# A minibinder for a bacterial DUF493 protein

The starting design is a helical minibinder of 78 residues that sits against the strands and neighbouring loops of a bacterial DUF493 domain-containing protein.

Target: MSGGKKQKLHLEYPCLWVYKVIGADHDEMKSAVQEIIRDRQCKISLSRQSETAKYIAMNVELTVESESHRTALYEALKAHRAIKLVL

Starting design: SEDYFEKIVSLAIKSPNPKKVAAFLAAAFDDDEFFEKLYNLIKSGDKEKAKELIKKKGKDYSDEFIEDIYKSLKEKAQ

A model of the two together, with the target as the first chain:
């Protein structure tokens, strides 16, 4: 549905999930992720950036507790002005 | 020499249906050769080859979905 990033054939919760987000500013994107994913650690890492650094892709890895949790985070990421695409 | 990731992402962000295009791009994210082929086919107007390439990256994509992806990217390539 919303493009899961797991290698497994099916999802049992809780499970490790990776969102890949694209935006234009690393600091703003990191702040957006931290605002949306409060209280718990997530791993934020640079995935790639375009040659001119016009676009940056970051991996956002965390344990999701349910399908509704995973979907809610997806929608929050997608809606934030700093996030241009959620893959 | 050219950054085809940037070129395709630019088209996707400007697309009227970025969610649909984003799901498609997730399948090809690390495939720079795919991005180059797709971008060049879009720019040259080779619709049928571009759609064939899109189909190869999608699991069970319908013809309508493939057409929508192509139109979404082509519209912004002008």
């Amino acid at each position: 549905m919303s493009g899961g990033k797991k290698q497994k054939l099916h999802l049992e919760y809780p499970c490790l999930w990776v969102y890949k987000v694209i935006g234009a500013d690393h600091d703003e994107m990191k702040s957006a992720v931290q605002e949306i994913i409060r209280d718990r650690q997530c791993k934020i890492s640079l995935s790639r950036q375009s040659e001119t650094a016009k676009y940056i892709a970051m991996n956002v890895e965390l344990t999701v507790e349910s399908e509704s949790h995973r979907t809610a985070l997806y929608e929050a990421l997608k809606a934030h002005r700093a996030i241009k695409l959620v893959l | 020499s050219e950054d085809y990731f940037e070129k395709i992402v630019s088209l996707a962000i400007k697309s009227p249906n970025p969610k649909k295009v984003a799901a498609f791009l997730a399948a090809a994210f690390d495939d720079d050769e795919f991005f180059e082929k797709l971008y060049n086919l879009i720019k040259s107007g080779d619709k049928e080859k571009a759609k064939e390439l899109i189909k190869k990256k999608g699991k069970d994509y319908s013809d309508e979905f493939i057409e929508d992806i192509y139109k979404s990217l082509k519209e912004k390539a002008q």

All structures and binding outcomes here are computed predictions, not measurements.

The binder's first helix lies along target Ser50 and Tyr55, and its second reaches target Leu87. In the following loop, binder Phe29 rests on the target's strands, while nearby binder Asp32 forms a salt bridge with target Arg48. Each design mutates the parent, the best binder so far.

## Along the first two helices

What does Pro18Lys do in helix 2, where the proline only grazes target Leu85? It is predicted to be beneficial, and this design becomes the parent. Lys18 packs against that leucine, probably using the long hydrocarbon part of its side chain. Binder Lys19 also no longer sits near target Lys78, which may ease repulsion.

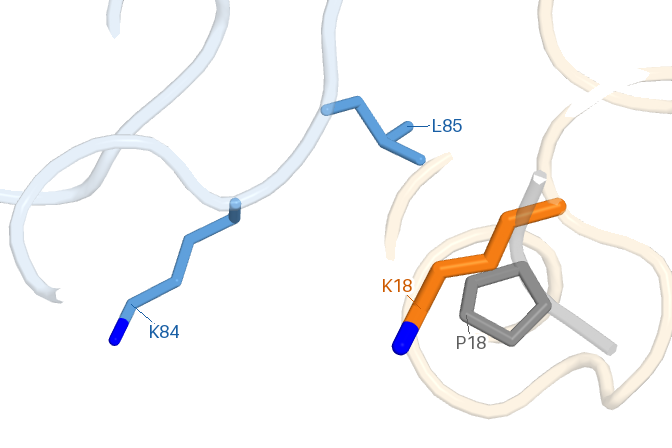
Pro18Lys, with the old side chain gray, the new one orange, and target Lys84 and Leu85 blue. Only one of the repeated predictions is pictured each time, with dashes for its possible hydrogen bonds; a bond that most other predictions lack is treated as absent in the text.

Binder Glu6 hydrogen-bonds to target Ser50 and Thr52 and lies against Lys54 and Tyr55. What follows from Glu6Lys? The predicted loss is large, and the binder cannot be placed reliably. Lysine's side chain cannot accept hydrogen bonds from those hydroxyls, and it may repel target Lys54.

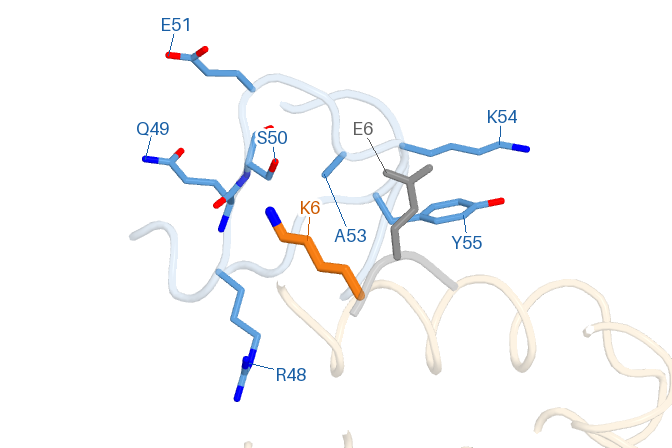
Glu6Lys beside target Ser50, Glu51, Lys54 and Tyr55.

How does Val9Ala + Lys18Pro + Ala26Ser + Ile69Leu fare? In the parent, Val9 touches target Ile22 and Tyr55, Lys18 target Leu85, and Ala26 target Leu87, while Ile69 has no stable contact. The design is a much poorer predicted binder, with no dependable pose. Weakening several nonpolar contacts could explain this, though no single mutation can be blamed.

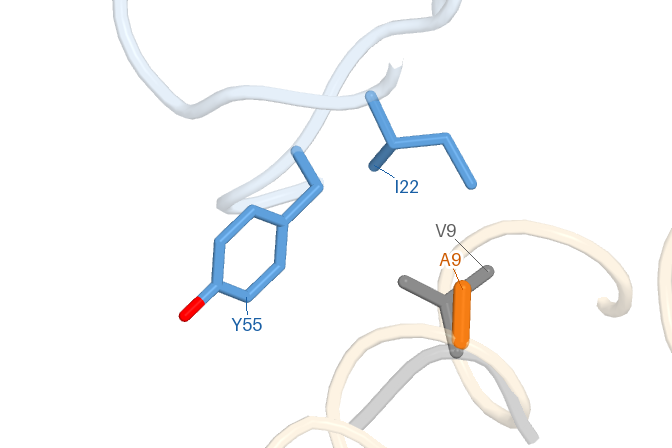
Val9Ala with target Ile22 and Tyr55.

What about Phe5Asn + Ala26Trp + Asp30Ala + Glu64Trp? Phe5 rests on target Arg48 and Ser50, Ala26 meets target Leu87, Asp30 brushes target Arg48, and Glu64 has no lasting contact. Predicted binding is far worse, and the binder's placement is uncertain. Tryptophan may be too bulky for position 26, and losing the ring at position 5 may add to the cost.

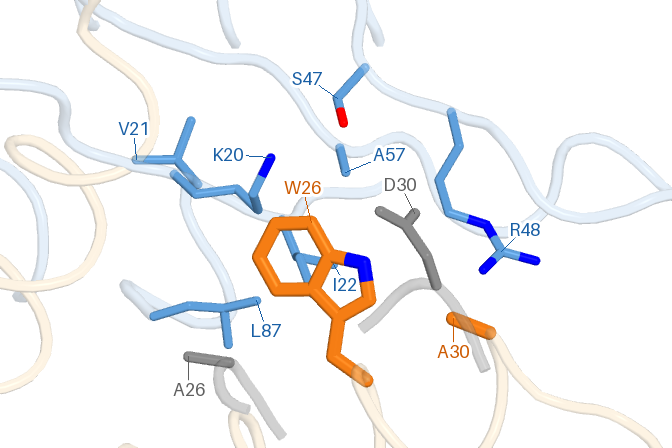
Ala26Trp and Asp30Ala laid onto the parent's pose, near target Lys20, Arg48 and Leu87.

## Around target Arg48 and Tyr55

Binder Glu2 grazes target Glu51, and Ser10 hydrogen-bonds to target Tyr55. Phe29 nestles among target Lys20, Ser47, Arg48, Ala57 and Leu87. What does Glu2Pro + Ser10Asp + Phe29Lys do? It is predicted to be deleterious. Asp10 adds a salt bridge to target Lys54, but Lys29 holds no steady contact, so the lost aromatic packing probably outweighs the new ion pair.

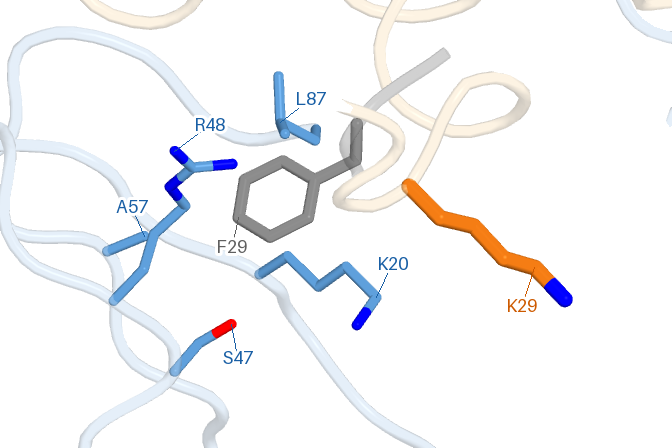
Phe29Lys among target Lys20, Ser47, Arg48, Ala57 and Leu87.

What happens with Phe5Gln + Glu6Phe + Phe29Tyr, which changes both rings touching target Arg48 and the glutamate bonded to target Ser50 and Thr52? The design is predicted to bind worse. Phe6 packs broadly but cannot make those hydrogen bonds, and Gln5 keeps only target Arg48. Tyr29 hydrogen-bonds to target Ser47 but leaves Arg48 and Ala57. Any of these losses could contribute.

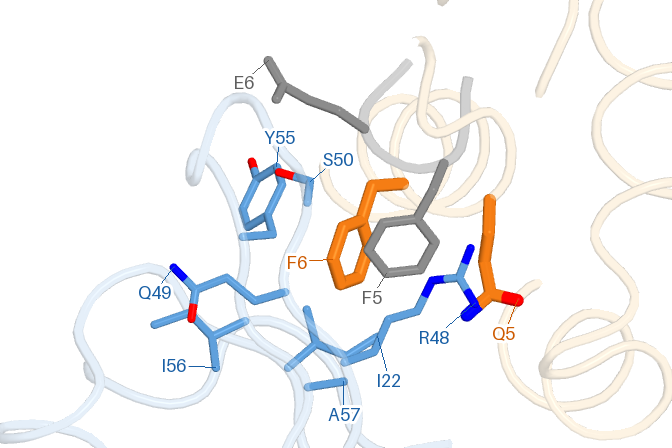
Glu6Phe and Phe5Gln with target Arg48, Ser50, Tyr55 and Ala57.

How does Phe5Trp + Ser10Asp + Lys19Glu + Ser44Ala compare with the parent? There, Phe5 touches target Arg48 and Ser50, Ser10 bonds to target Tyr55, Lys19 skims target Tyr74, and Ser44 has no stable contact. The result is a predicted gain, and all four mutations are carried forward. Trp5 extends to target Tyr55 and Ala57, while Asp10 and Glu19 form salt bridges with target Lys54 and Lys78, respectively. Broader packing and complementary charge may both help.

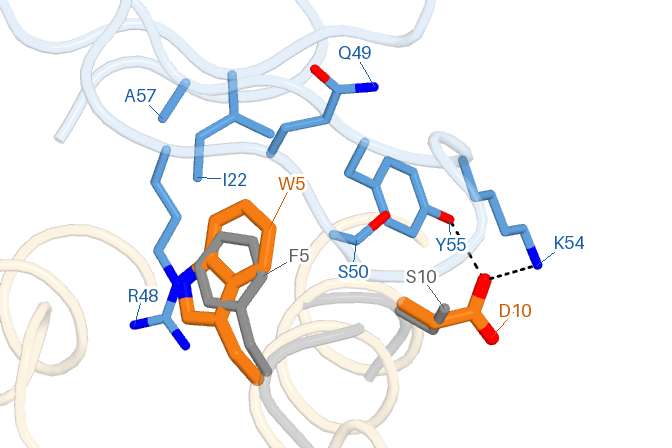
Phe5Trp and Ser10Asp with target Arg48, Lys54, Tyr55 and Ala57.

## The centre and the periphery

Does Lys74Arg matter, at a helix 5 position with no steady target contact? It is predicted to be neutral, so the parent stays. Arginine keeps the charge and likewise finds no partner on the target.

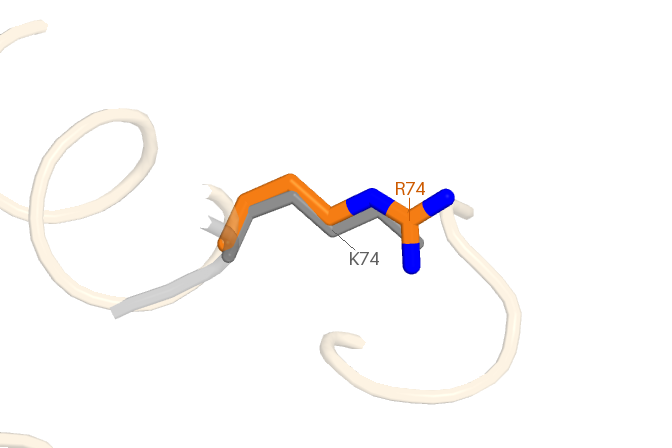
Lys74Arg, with no target residue close enough to draw.

What comes of Trp5Phe + Asp10Glu + Ile13Leu + Asp32Glu? Trp5 and Ile13 both touch target Tyr55, while Asp10 and Asp32 pair with target Lys54 and Arg48. Together these mutations give a predicted loss. Phe5 and Leu13 preserve the packing, but Glu10 loses the hydrogen bond to target Tyr55 and Glu32 loses its salt bridge. The longer acids may fit less well here.

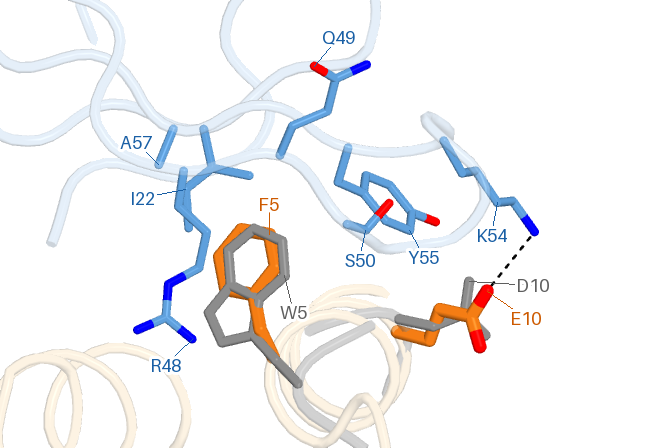
Trp5Phe and Asp10Glu with target Ile22, Arg48, Lys54 and Tyr55.

And Glu6Gln + Ile13Leu + Glu19Ser + Ala22Leu? Glu6 bonds to target Ser50 and Thr52, Ile13 meets target Tyr55, Lys84 and Leu85, Glu19 pairs with target Lys78, and Ala22 touches target Leu87. This design is predicted to bind far worse. The pose shifts: Gln6 bonds instead to the backbone of target Lys54 and Tyr55, Leu22 moves to target Leu85, and Ser19 loses contact. Altered polar anchors and extra bulk plausibly displace the binder.

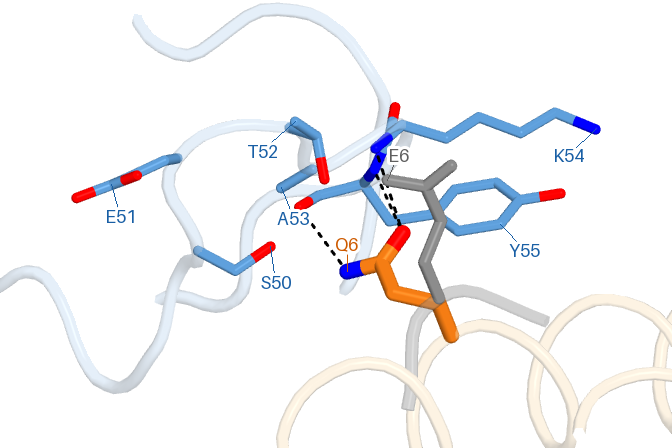
Glu6Gln beside the target stretch from Ser50 to Tyr55.

What does Glu2Pro do alone, given that the glutamate only brushes target Glu51? Predicted binding is about the same, and the mutation is not kept. Pro2 makes no stable contact, suggesting that this glancing touch contributes little.

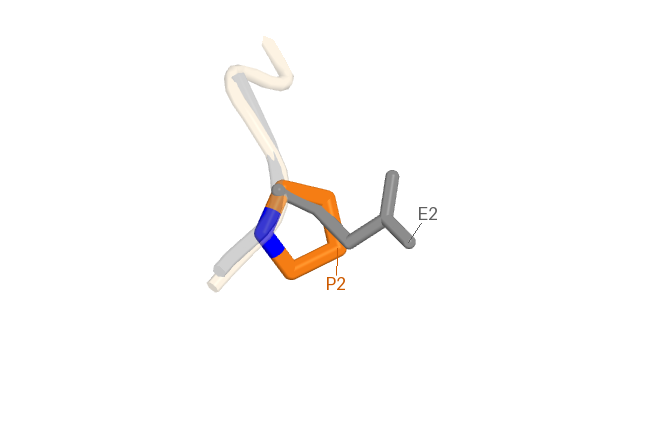
Glu2Pro, with no target residue near enough to show.

Binder Trp5 reaches target Tyr55 and Ala57, Asp10 pairs with target Lys54, and Lys18 lies on target Leu85. What if Trp5Phe + Asp10Ser + Lys18Pro restores their starting residues? The design is a poorer predicted binder. Phe5 retains only target Arg48 and Ser50, Ser10 makes neither salt bridge nor hydrogen bond, and Pro18 scarcely reaches the leucine. These contacts appear to matter as a group.

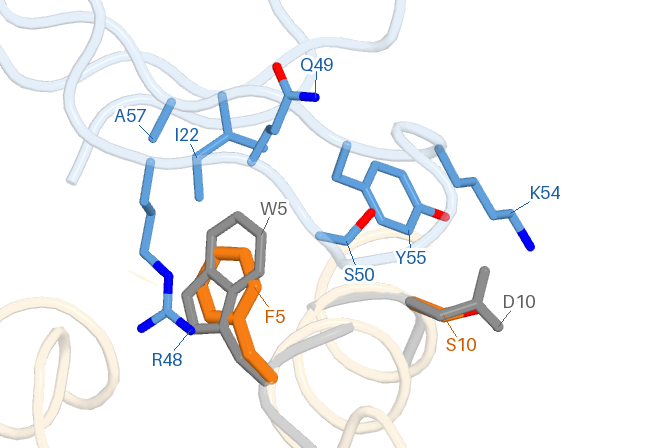
Trp5Phe and Asp10Ser with target Arg48, Ser50, Lys54 and Tyr55.

What is the effect of Ala23Gln, where the alanine has no steady target contact? It is neutral in the prediction and is left behind. Gln23 just reaches target Met1, probably too lightly to count.

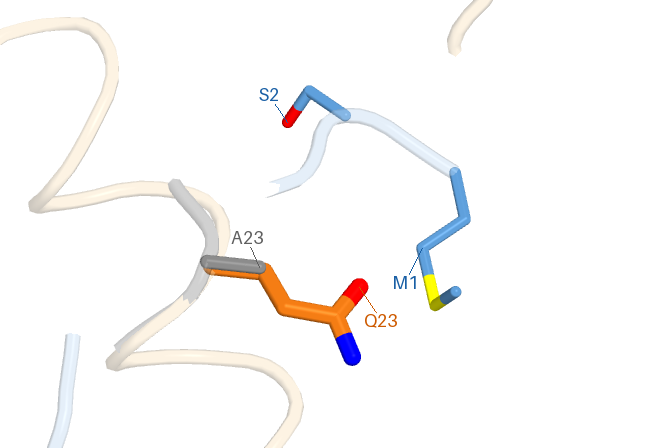
Ala23Gln near target Met1 and Ser2.

## The target's strands and their surroundings

How does Ile13Met + Leu25Met + Phe29Asp + Asp32Glu fare? Ile13 touches target Tyr55, Lys84 and Leu85, Leu25 skims target Leu85 and Leu87, Phe29 covers the strands, and Asp32 pairs with target Arg48. The combination is predicted to be strongly deleterious. Met13 and Glu32 keep their partners and Met25 remains marginal, but Asp29 has no stable contact. Losing the ring is the likeliest cause, though it is not isolated.

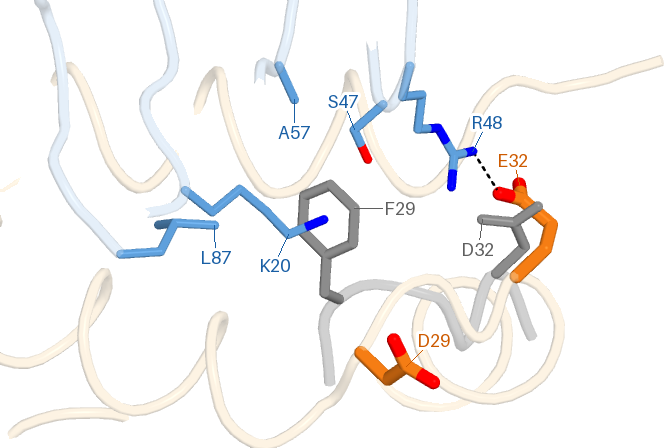
Phe29Asp and Asp32Glu with target Lys20, Arg48, Ala57 and Leu87.

What does Ile13His do at that same contact with target Tyr55, Lys84 and Leu85? Predicted binding hardly changes, so the parent keeps isoleucine. His13 preserves the packing and hydrogen-bonds to target Tyr55, and binder Lys18 bonds to the backbone of target Lys84. The cost of burying polar groups may cancel the new bonds.

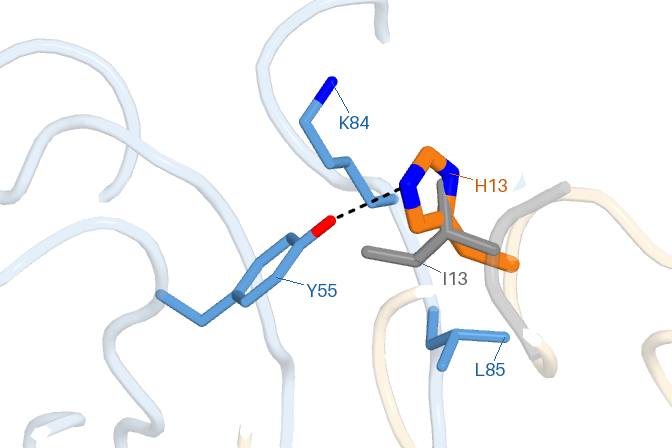
Ile13His against target Tyr55, Lys84 and Leu85.

What about Pro16Lys + Phe24Leu + Lys74Arg, at three positions without steady target contacts? This design is predicted to bind better and becomes the parent. The new residues do not engage the target either, although binder Leu25 now packs against target Leu87 and Phe29 regains target Ser47. Lys74Arg was neutral alone, so the other two may adjust how helix 2 sits, but direct contacts do not explain the gain.

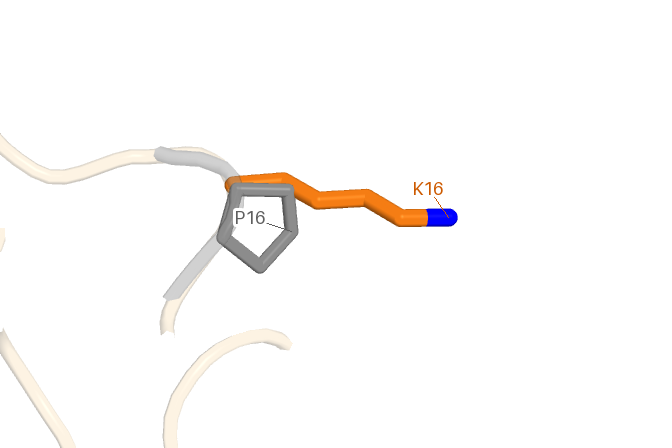
Pro16Lys, with no target residue within drawing range.

What follows from Ala12Val + Phe29Glu + Asp32Trp + Phe65Thr? Ala12 grazes target Leu85, Phe29 lies across the strands, Asp32 pairs with target Arg48, and Phe65 touches target Gly4. A large predicted loss results. Val12 packs against the leucine, but Glu29 only brushes the arginine, and Trp32 and Thr65 lose contact. One added contact probably cannot repay those losses.

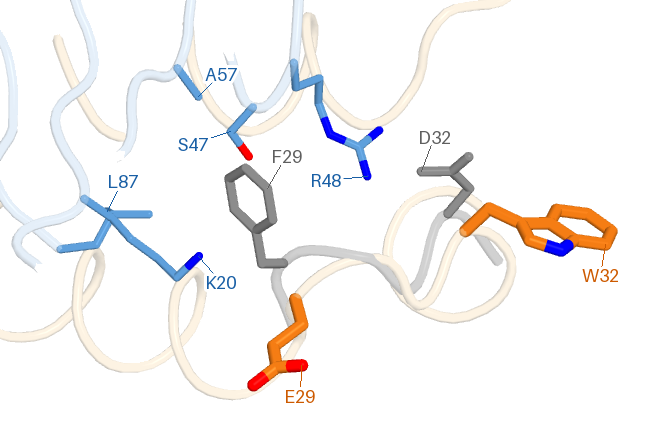
Phe29Glu and Asp32Trp with target Lys20, Ser47, Arg48 and Leu87.

## The whole interface

The best design carries Phe5Trp + Ser10Asp + Pro16Lys + Pro18Lys + Lys19Glu + Phe24Leu + Ser44Ala + Lys74Arg. It is a far better predicted binder than the start, and its interface is modelled with confidence.

Final design: SEDYWEKIVDLAIKSKNKEKVAALLAAAFDDDEFFEKLYNLIKAGDKEKAKELIKKKGKDYSDEFIEDIYKSLREKAQ

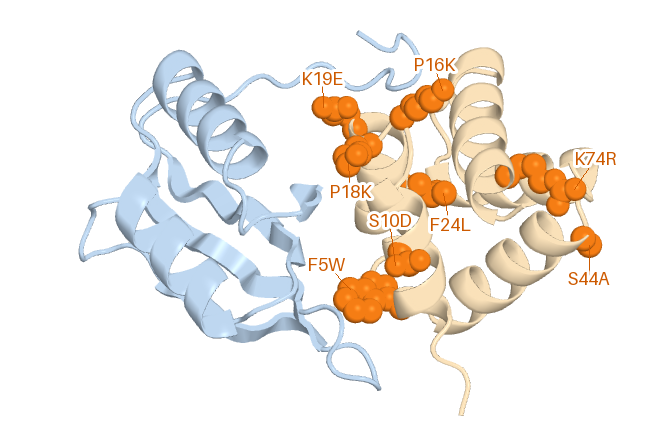
The final complex, with the target pale blue, the binder pale orange, and side chains that differ from the start as orange spheres.

The predictions favor a binder that combines nonpolar packing on the target's strands with hydrogen bonds to its Ser50 and Thr52 loop. Keep binder Phe29 and Glu6 for these jobs. Every design replacing either is a predicted loss, although only Glu6Lys was tested alone.

Around them, the favored pattern is an aromatic ring at position 5, valine at 9, isoleucine or histidine at 13, and lysine rather than proline at 18. Small alanines at 22 and 26 face target Leu87. Binder Asp10, Glu19 and Asp32 complement target Lys54, Lys78 and Arg48. Except at positions 13 and 18, these preferences rest on combined mutations.

The predictions argue against a positive charge at position 6, either charge at 29 and, more tentatively, bulky side chains at 22 or 26.